Scientist: The starting design is a 94-residue minibinder against a bacterial DUF3996 domain-containing protein.

Target sequence: MYSGRAFPAILMLTLAGIASAQSLEVGVMVGEPTGLNGKIWLDARHAVDAGLAWSLQSQRSLHAHADWLIHDPEILADSQIPGEPSLYYGVGGRLSARDHGRDHLGVRIPLGLAWRLPGAPLAVFFELAPVVDLVPDTGLDVEGGLGLRYCFPE

Starting binder: SELEELVAKILKLQAKLFAATADVIIKLADEFADDDHDHHDADKDDEELDEDIEEVEKLKAELKALLAELIAEQFGAGFGGGDDDDFDDFDDDD

Modelled complex:
Amino acid sequence: MYSGRAFPAILMLTLAGIASAQSLEVGVMVGEPTGLNGKIWLDARHAVDAGLAWSLQSQRSLHAHADWLIHDPEILADSQIPGEPSLYYGVGGRLSARDHGRDHLGVRIPLGLAWRLPGAPLAVFFELAPVVDLVPDTGLDVEGGLGLRYCFPE
Amino acid sequence: SELEELVAKILKLQAKLFAATADVIIKLADEFADDDHDHHDADKDDEELDEDIEEVEKLKAELKALLAELIAEQFGAGFGGGDDDDFDDFDDDD
């Protein structure tokens, strides 16, 4: 609990994370909805993502979301998939703006597979995310698709 | 190599798709913020938005096709492992 000794260790872990594990990924998701997304790794297993997307279901809508993600590469450790596959899941929020009607705010539960390709600065992901709209009215939606992110070097 | 060329195609396509998708999002955000505007400009903006959405849909289809090839290359490591009797026929293999 005493932060005096923890501060240098946190600083060193932060610097090591930036140099080795910390990475920015920016890309697109195609499906329902289609949009842009970004992901920043907080450590080897935890990340935050955010995205902006659009949908044309009943009317034009614009969605924004942010999620906190947990990755588990060990579930796929015995797979013969080259690269760095992992299962991920998380929790987040989605704000939906509509051309006509009221904006919605909901809870998003992303579930997916992320796959960092070997020898390329690319990550592929497949995601399915139930969304429970809570404001102004309750509702259920599901987002899903596949995507591609460029993985920036540190 | 053919994998490196596929990755390069995917990266170029991703840049195009990212830009086209961003344009759609920007125009949608402007329309939602601009709902008290004259109808003439709103109709013109809707046509430009529809064209941008069509561009995104075209690029989405291309991306899905290239990703399917990429996934087949990576999961198809087995076709490089023995059952590639068409491997020499598809290409001038140098």

How does it sit?

Colleague: The structures and binding outcomes here are all computed predictions, not measurements. Two binder helices lie across the target's strands and nearby loops. Helix 1 supplies most contacts, largely hydrophobic, while binder E31, D46 and D50 form salt bridges with target R60.

Scientist: Binder Q14, in helix 1, hydrogen-bonds to the backbone of target V26 and L148 and rests against L148. How does Q14->M alter recognition?

Colleague: Predicted recognition worsens, and the candidate has no reliable pose. Methionine lacks glutamine's amide, whose hydrogen bonds may help anchor this particular design.

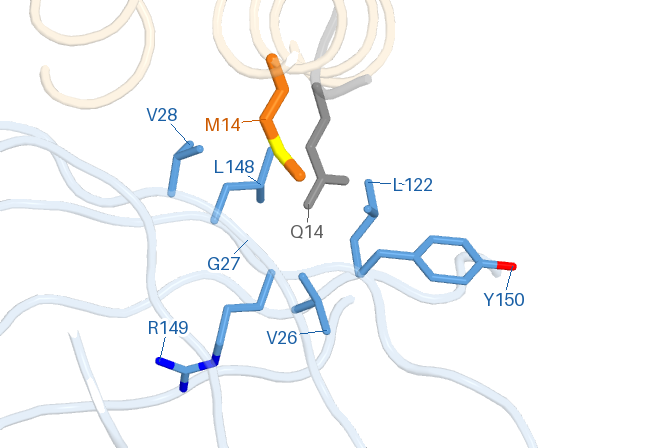
Q14->M near target V26 and L148, with the old side chain gray, the new one orange and target residues blue. The close-ups each come from a single predicted structure, whose polar contacts are dashed; the text counts only contacts that most of the models share.

Scientist: Further along helix 1, V24 leans on target W54. Does V24->L compromise recognition?

Colleague: Yes, modelled recognition is compromised, and the binder's placement becomes uncertain. Leucine is also hydrophobic but reaches further, so it may crowd the tryptophan.

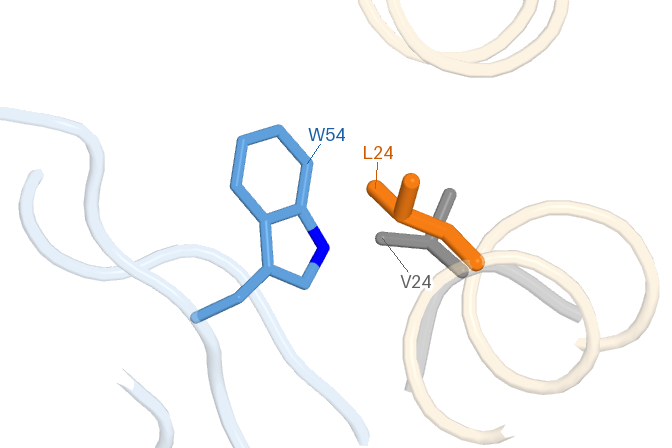
V24->L beside target W54, overlaid on the earlier design's pose.

Scientist: Back at binder Q14, with its bonds to the target backbone, is Q14->L a neutral change?

Colleague: No, it's predicted to be detrimental, with no dependable pose. As with methionine, a hydrophobic side chain apparently cannot make up for the lost bonds in this setting. The starting design remains the incumbent.

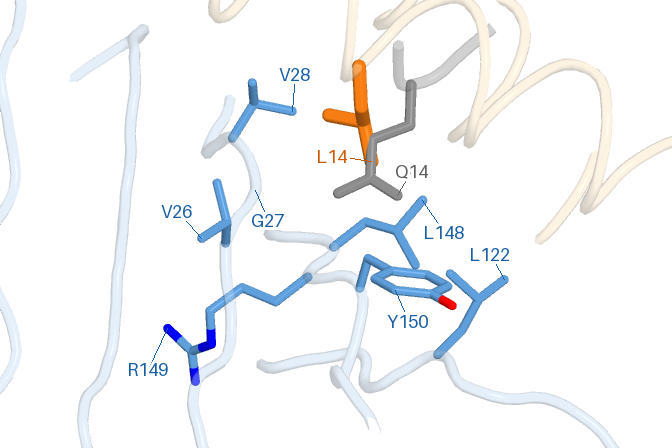
Q14->L near target V26, V28 and L148.

Scientist: Binder T21, in helix 1, touches target strand residues G35 and L36. How does T21->E change affinity?

Colleague: It is predicted to raise it greatly, and this candidate becomes the incumbent. E21 keeps both contacts and adds target V28, T34 and W54. Elsewhere, binder I10 moves from target L148 to L122, which binder V7 releases. Glutamate forms no salt bridge here, so the benefit may come from its longer reach across the strands.

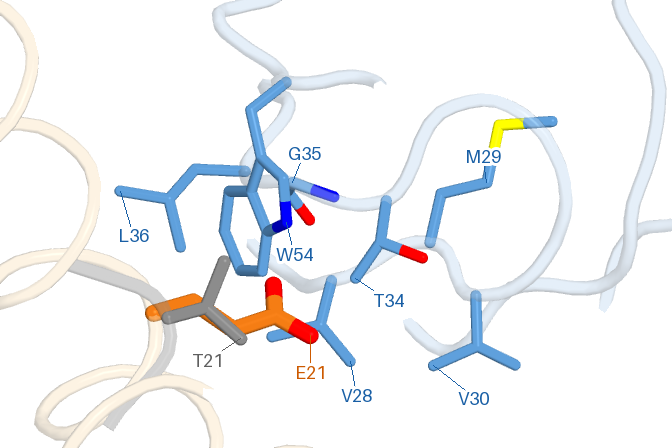
T21->E among target V28, T34, G35, L36 and W54.

Scientist: Consider Q14->L on this incumbent, where the glutamine still bonds to the backbone of target V26 and L148. Does it raise, lower or preserve binding?

Colleague: It raises predicted binding and is carried forward. L14 nestles against target V28, L148, R149 and Y150. Binder E21 gains a hydrogen bond to the backbone of target G35, and binder K60 settles against target T34. The same edit hurt earlier, so perhaps E21 secures the helix enough for hydrophobic packing to replace the polar anchor.

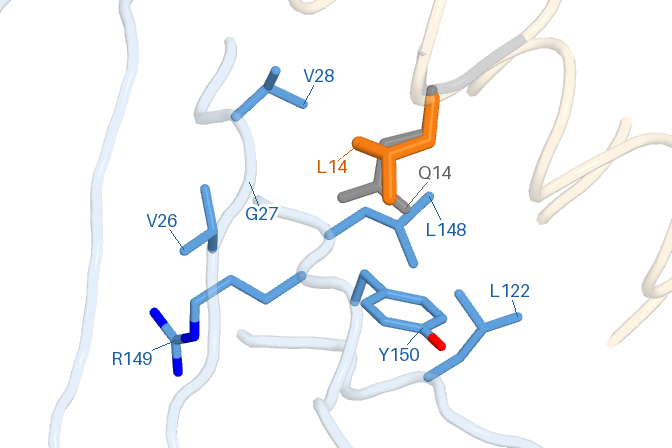
Q14->L among target V28, L148, R149 and Y150.

Scientist: Take L3->Q + D35->K + A42->K + Q74->I. Binder L3 in helix 1, D35 in the loop and A42 in helix 2 have no lasting contacts, while Q74 in helix 2 meets target W115 and P118. Is this candidate worse at binding than the incumbent?

Colleague: No, it's predicted to be better, and all four edits stay. I74 touches target P82, W115, L117 and P118, K35 hydrogen-bonds to the backbone of target R98, Q3 grazes target P118 and G119, and K42 stays free. Binder L67 and I71 gain target L148 and W115 respectively, while binder E21 and K60 lose their hydrogen bonds and E21 leaves target T34. Isoleucine plausibly suits its nonpolar patch, and lysine can donate to a backbone carbonyl, but no single edit can take the credit.

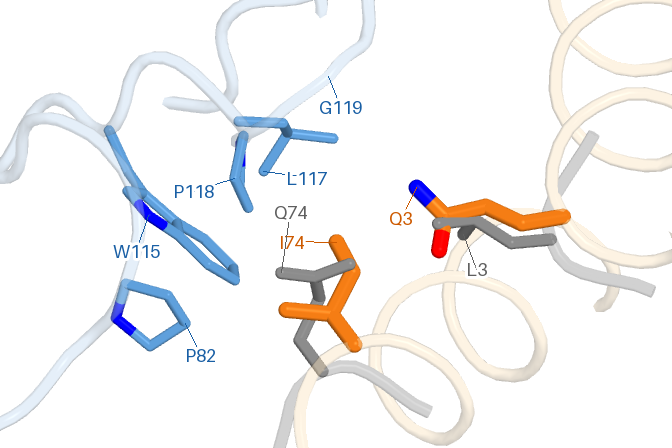
Q74->I + L3->Q with target P82, W115, L117, P118 and G119.

Scientist: Binder L28, in helix 1, lies against target W54 and R60. How does L28->M alter recognition?

Colleague: Predicted recognition is essentially unchanged, so the incumbent stands. M28 keeps both partners and reaches target L62, but binder I25 loses that same residue. The gain and loss may cancel.

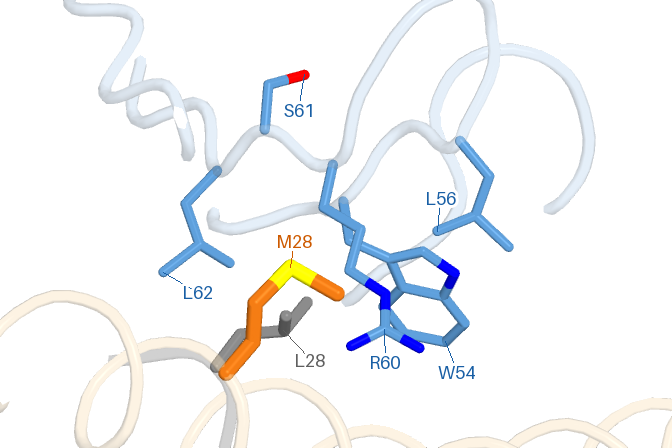
L28->M near target W54, R60 and L62.

Scientist: In L14->I + E21->F + F32->M + I71->G, the original L14 touches target V28, L148 and Y150, and E21 touches target V28, G35, L36 and W54. Binder F32, late in helix 1, covers target R60 to L62 and A97 to D99, and I71 in helix 2 meets target W115. Does this combination compromise recognition?

Colleague: Yes, severely in the prediction, and it is dropped. No convincing pose emerges. Phenylalanine might be too bulky at 21, and glycine removes a side chain and can loosen a helix, but the effects cannot be separated.

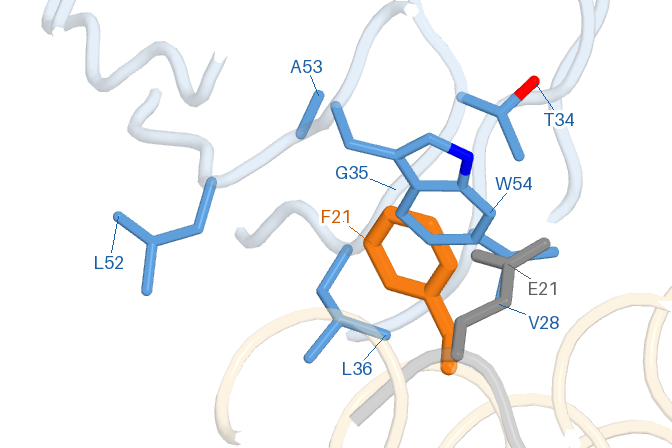
E21->F near target V28, G35, L36 and W54, overlaid on the earlier design's pose.

Scientist: Binder I53, in helix 2, only brushes target L56 in the incumbent. Is I53->E neutral for binding?

Colleague: No, it's predicted to be highly detrimental and is not kept. The binder has no settled placement, which so light a contact doesn't explain. Possibly isoleucine supports the binder's own fold, or a charge is poorly tolerated there.

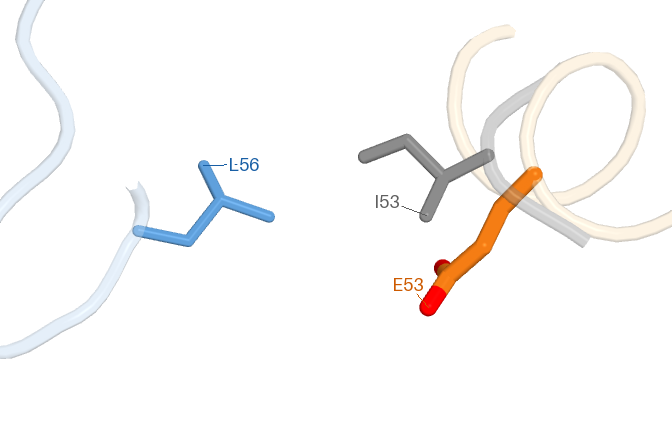
I53->E beside target L56, overlaid on the earlier design's pose.

Scientist: Binder I10 touches target L122, and E21 spans the strands. In helix 2, D46 pairs with target R60 and L63 meets target L148. How does I10->R + E21->D + D46->T + L63->S change affinity?

Colleague: Computed affinity drops sharply, so the incumbent stays. The pose shifts: R10 and T46 have no steady partners, S63 merely skims target W54, and D21 keeps target G35, L36 and W54 but loses V28. Binder K60 moves from target V30 to W54 and Q59. Lost hydrophobic packing, shorter reach and the missing salt bridge could all contribute.

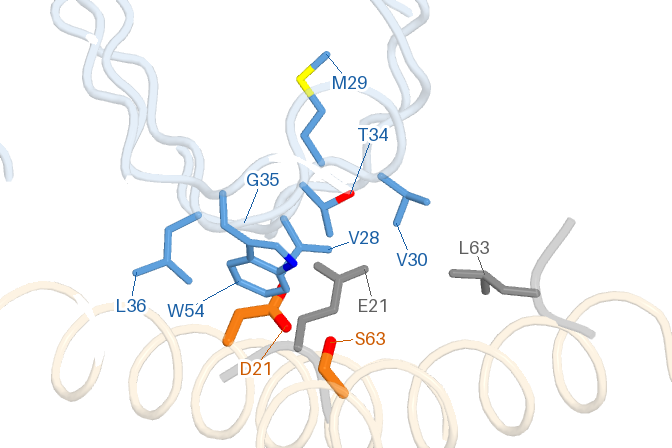
E21->D + L63->S with target V28, G35, L36 and W54.

Scientist: Consider L49->D + I53->D + I74->F + F75->M, all in helix 2. Binder L49 and I53 graze target R60 and L56 respectively, while I74 and F75 share the patch around target P82 and W115. Does it raise, lower or preserve binding?

Colleague: It greatly lowers predicted binding and is discarded, with no trustworthy pose. An acid at binder position 53 is a suspect, since glutamate alone hurt there, but the other edits may matter too.

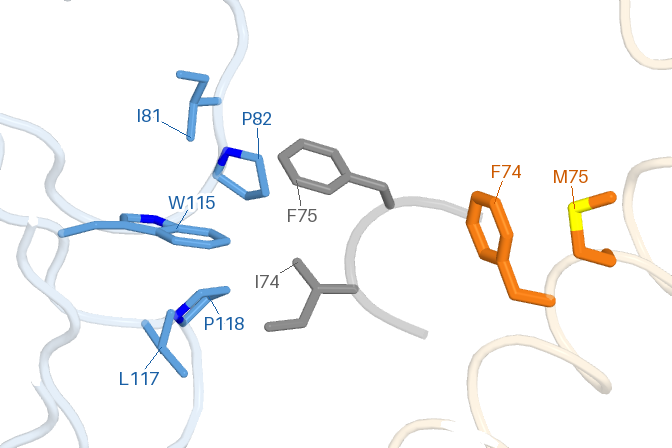
I74->F + F75->M near target P82, W115 and L117, overlaid on the earlier design's pose.

Scientist: Binder L17, in helix 1, rests on target V28. Is the L17->K candidate worse at binding than the incumbent?

Colleague: Yes, it's predicted to be far worse, so leucine stays. No clear binding arrangement remains, probably because burying lysine's charge against a nonpolar strand surface is costly.

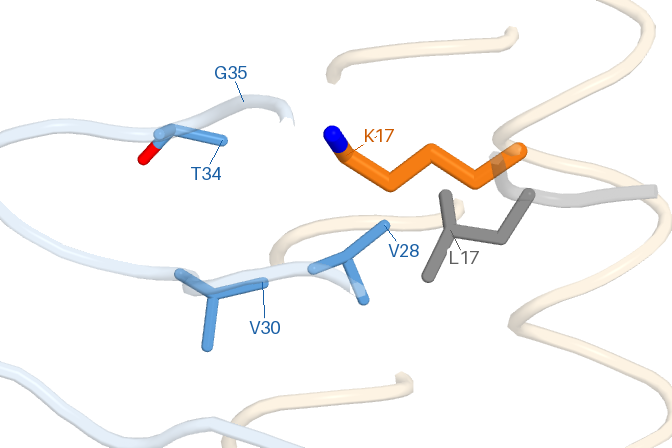
L17->K near target V28 and V30.

Scientist: Binder F32 covers target R60 to L62 and A97 to D99. How does F32->V alone alter recognition?

Colleague: Modelled recognition is about the same, and the edit is not adopted. V32 touches only target A97 and R98. Binder K35 gains a hydrogen bond to the backbone of target G101, while binder E31 approaches the like charge of target D99. Despite its broad contact, the ring seems dispensable.

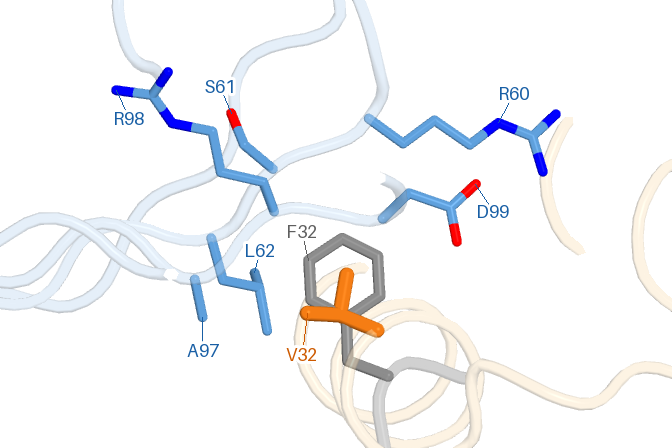
F32->V among target R60, L62, A97, R98 and D99.

Scientist: Binder D46 forms a salt bridge with target R60. Does D46->E compromise recognition?

Colleague: No, predicted recognition is essentially unaffected, and the incumbent stands. E46 makes the same bridge, presumably because the flexible arginine accommodates either acid.

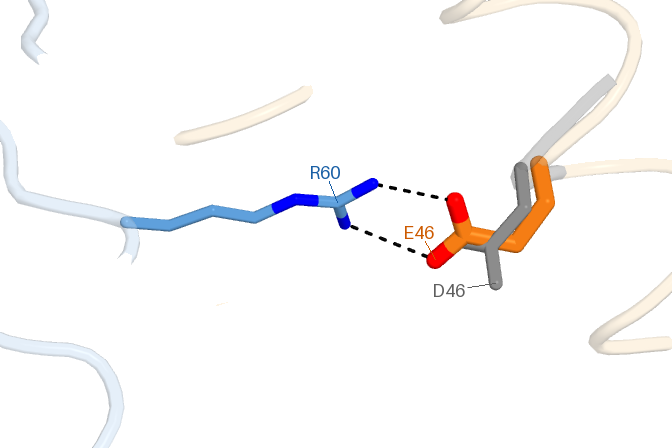
D46->E beside target R60.

Scientist: Binder F18, in helix 1, lies over target V26, G27, V28 and L36. Binder L14, F32 and I74 hold their patches around target L148, R98 and W115 respectively. Is L14->M + F18->L + F32->Y + I74->M neutral?

Colleague: No, it's predicted to be very detrimental and is rejected. The binder cannot be placed reliably. Target G27 has no side chain and may leave a hollow that a ring fills better than leucine, though this candidate doesn't isolate that edit.

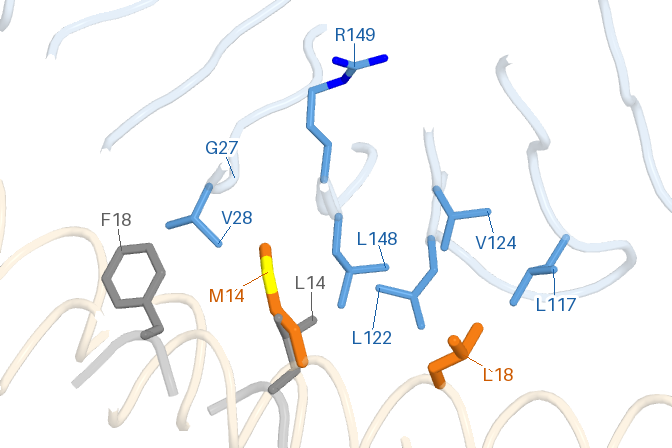
L14->M + F18->L near target G27, V28 and L148.

Scientist: Binder K60, in helix 2, touches target V30. How does K60->M change affinity?

Colleague: Expected affinity is about unchanged, so lysine stays. M60 also touches target V30, suggesting that the side chain's nonpolar stretch matters more here than its charge.

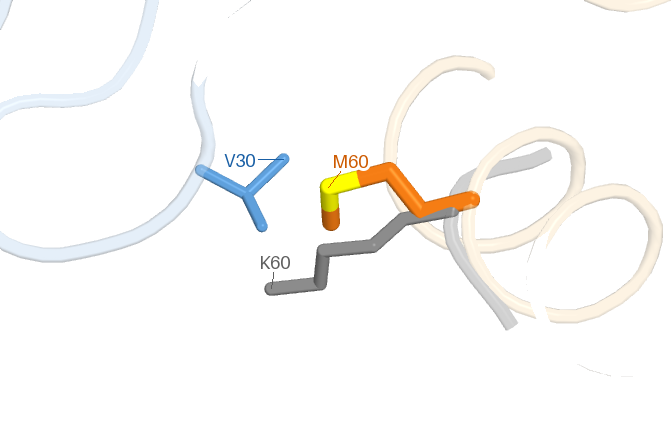
K60->M beside target V30.

Scientist: Which design comes out best overall?

Colleague: The incumbent carrying L3->Q + Q14->L + T21->E + D35->K + A42->K + Q74->I. It is predicted to bind far better than the start, with a confidently modelled interface.

Final binder: SEQEELVAKILKLLAKLFAAEADVIIKLADEFADKDHDHHDKDKDDEELDEDIEEVEKLKAELKALLAELIAEIFGAGFGGGDDDDFDDFDDDD

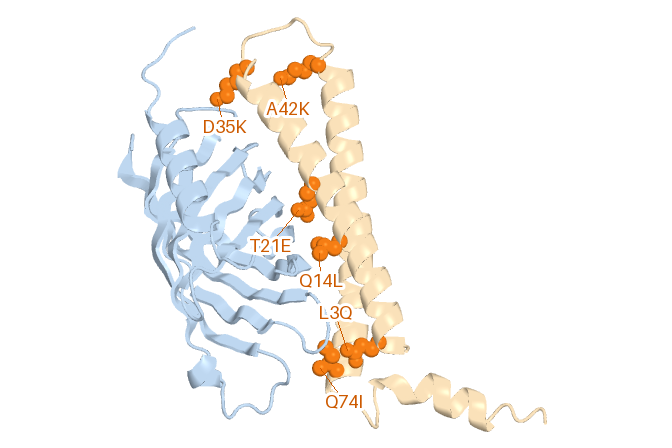
The final complex, with the target pale blue, the binder pale orange and side chains that differ from the start as orange spheres.

Scientist: What does this target want from a binder?

Colleague: The predictions favor a mostly hydrophobic helix across its strands, built on binder L14, L17, F18, V24 and I25. Glutamate at 21 gives the clearest single gain, and leucine at 14 helps only once that is present. Helix 2 adds hydrophobic cover, with L63 and L67 on target L148, and I71, I74 and F75 around target W115. The favored design also has binder E31 and D46 paired with target R60, and binder K35 reaching the backbone of target R98.

There is predicted latitude in the binder for methionine at 28 or 60, valine at 32 and either acid at 46. The predictions argue against lysine at 17, glutamate at 53 and, at least in the starting design, the larger leucine at 24. Replacing binder F18 or E21 also looks risky, though that evidence comes only from combined edits.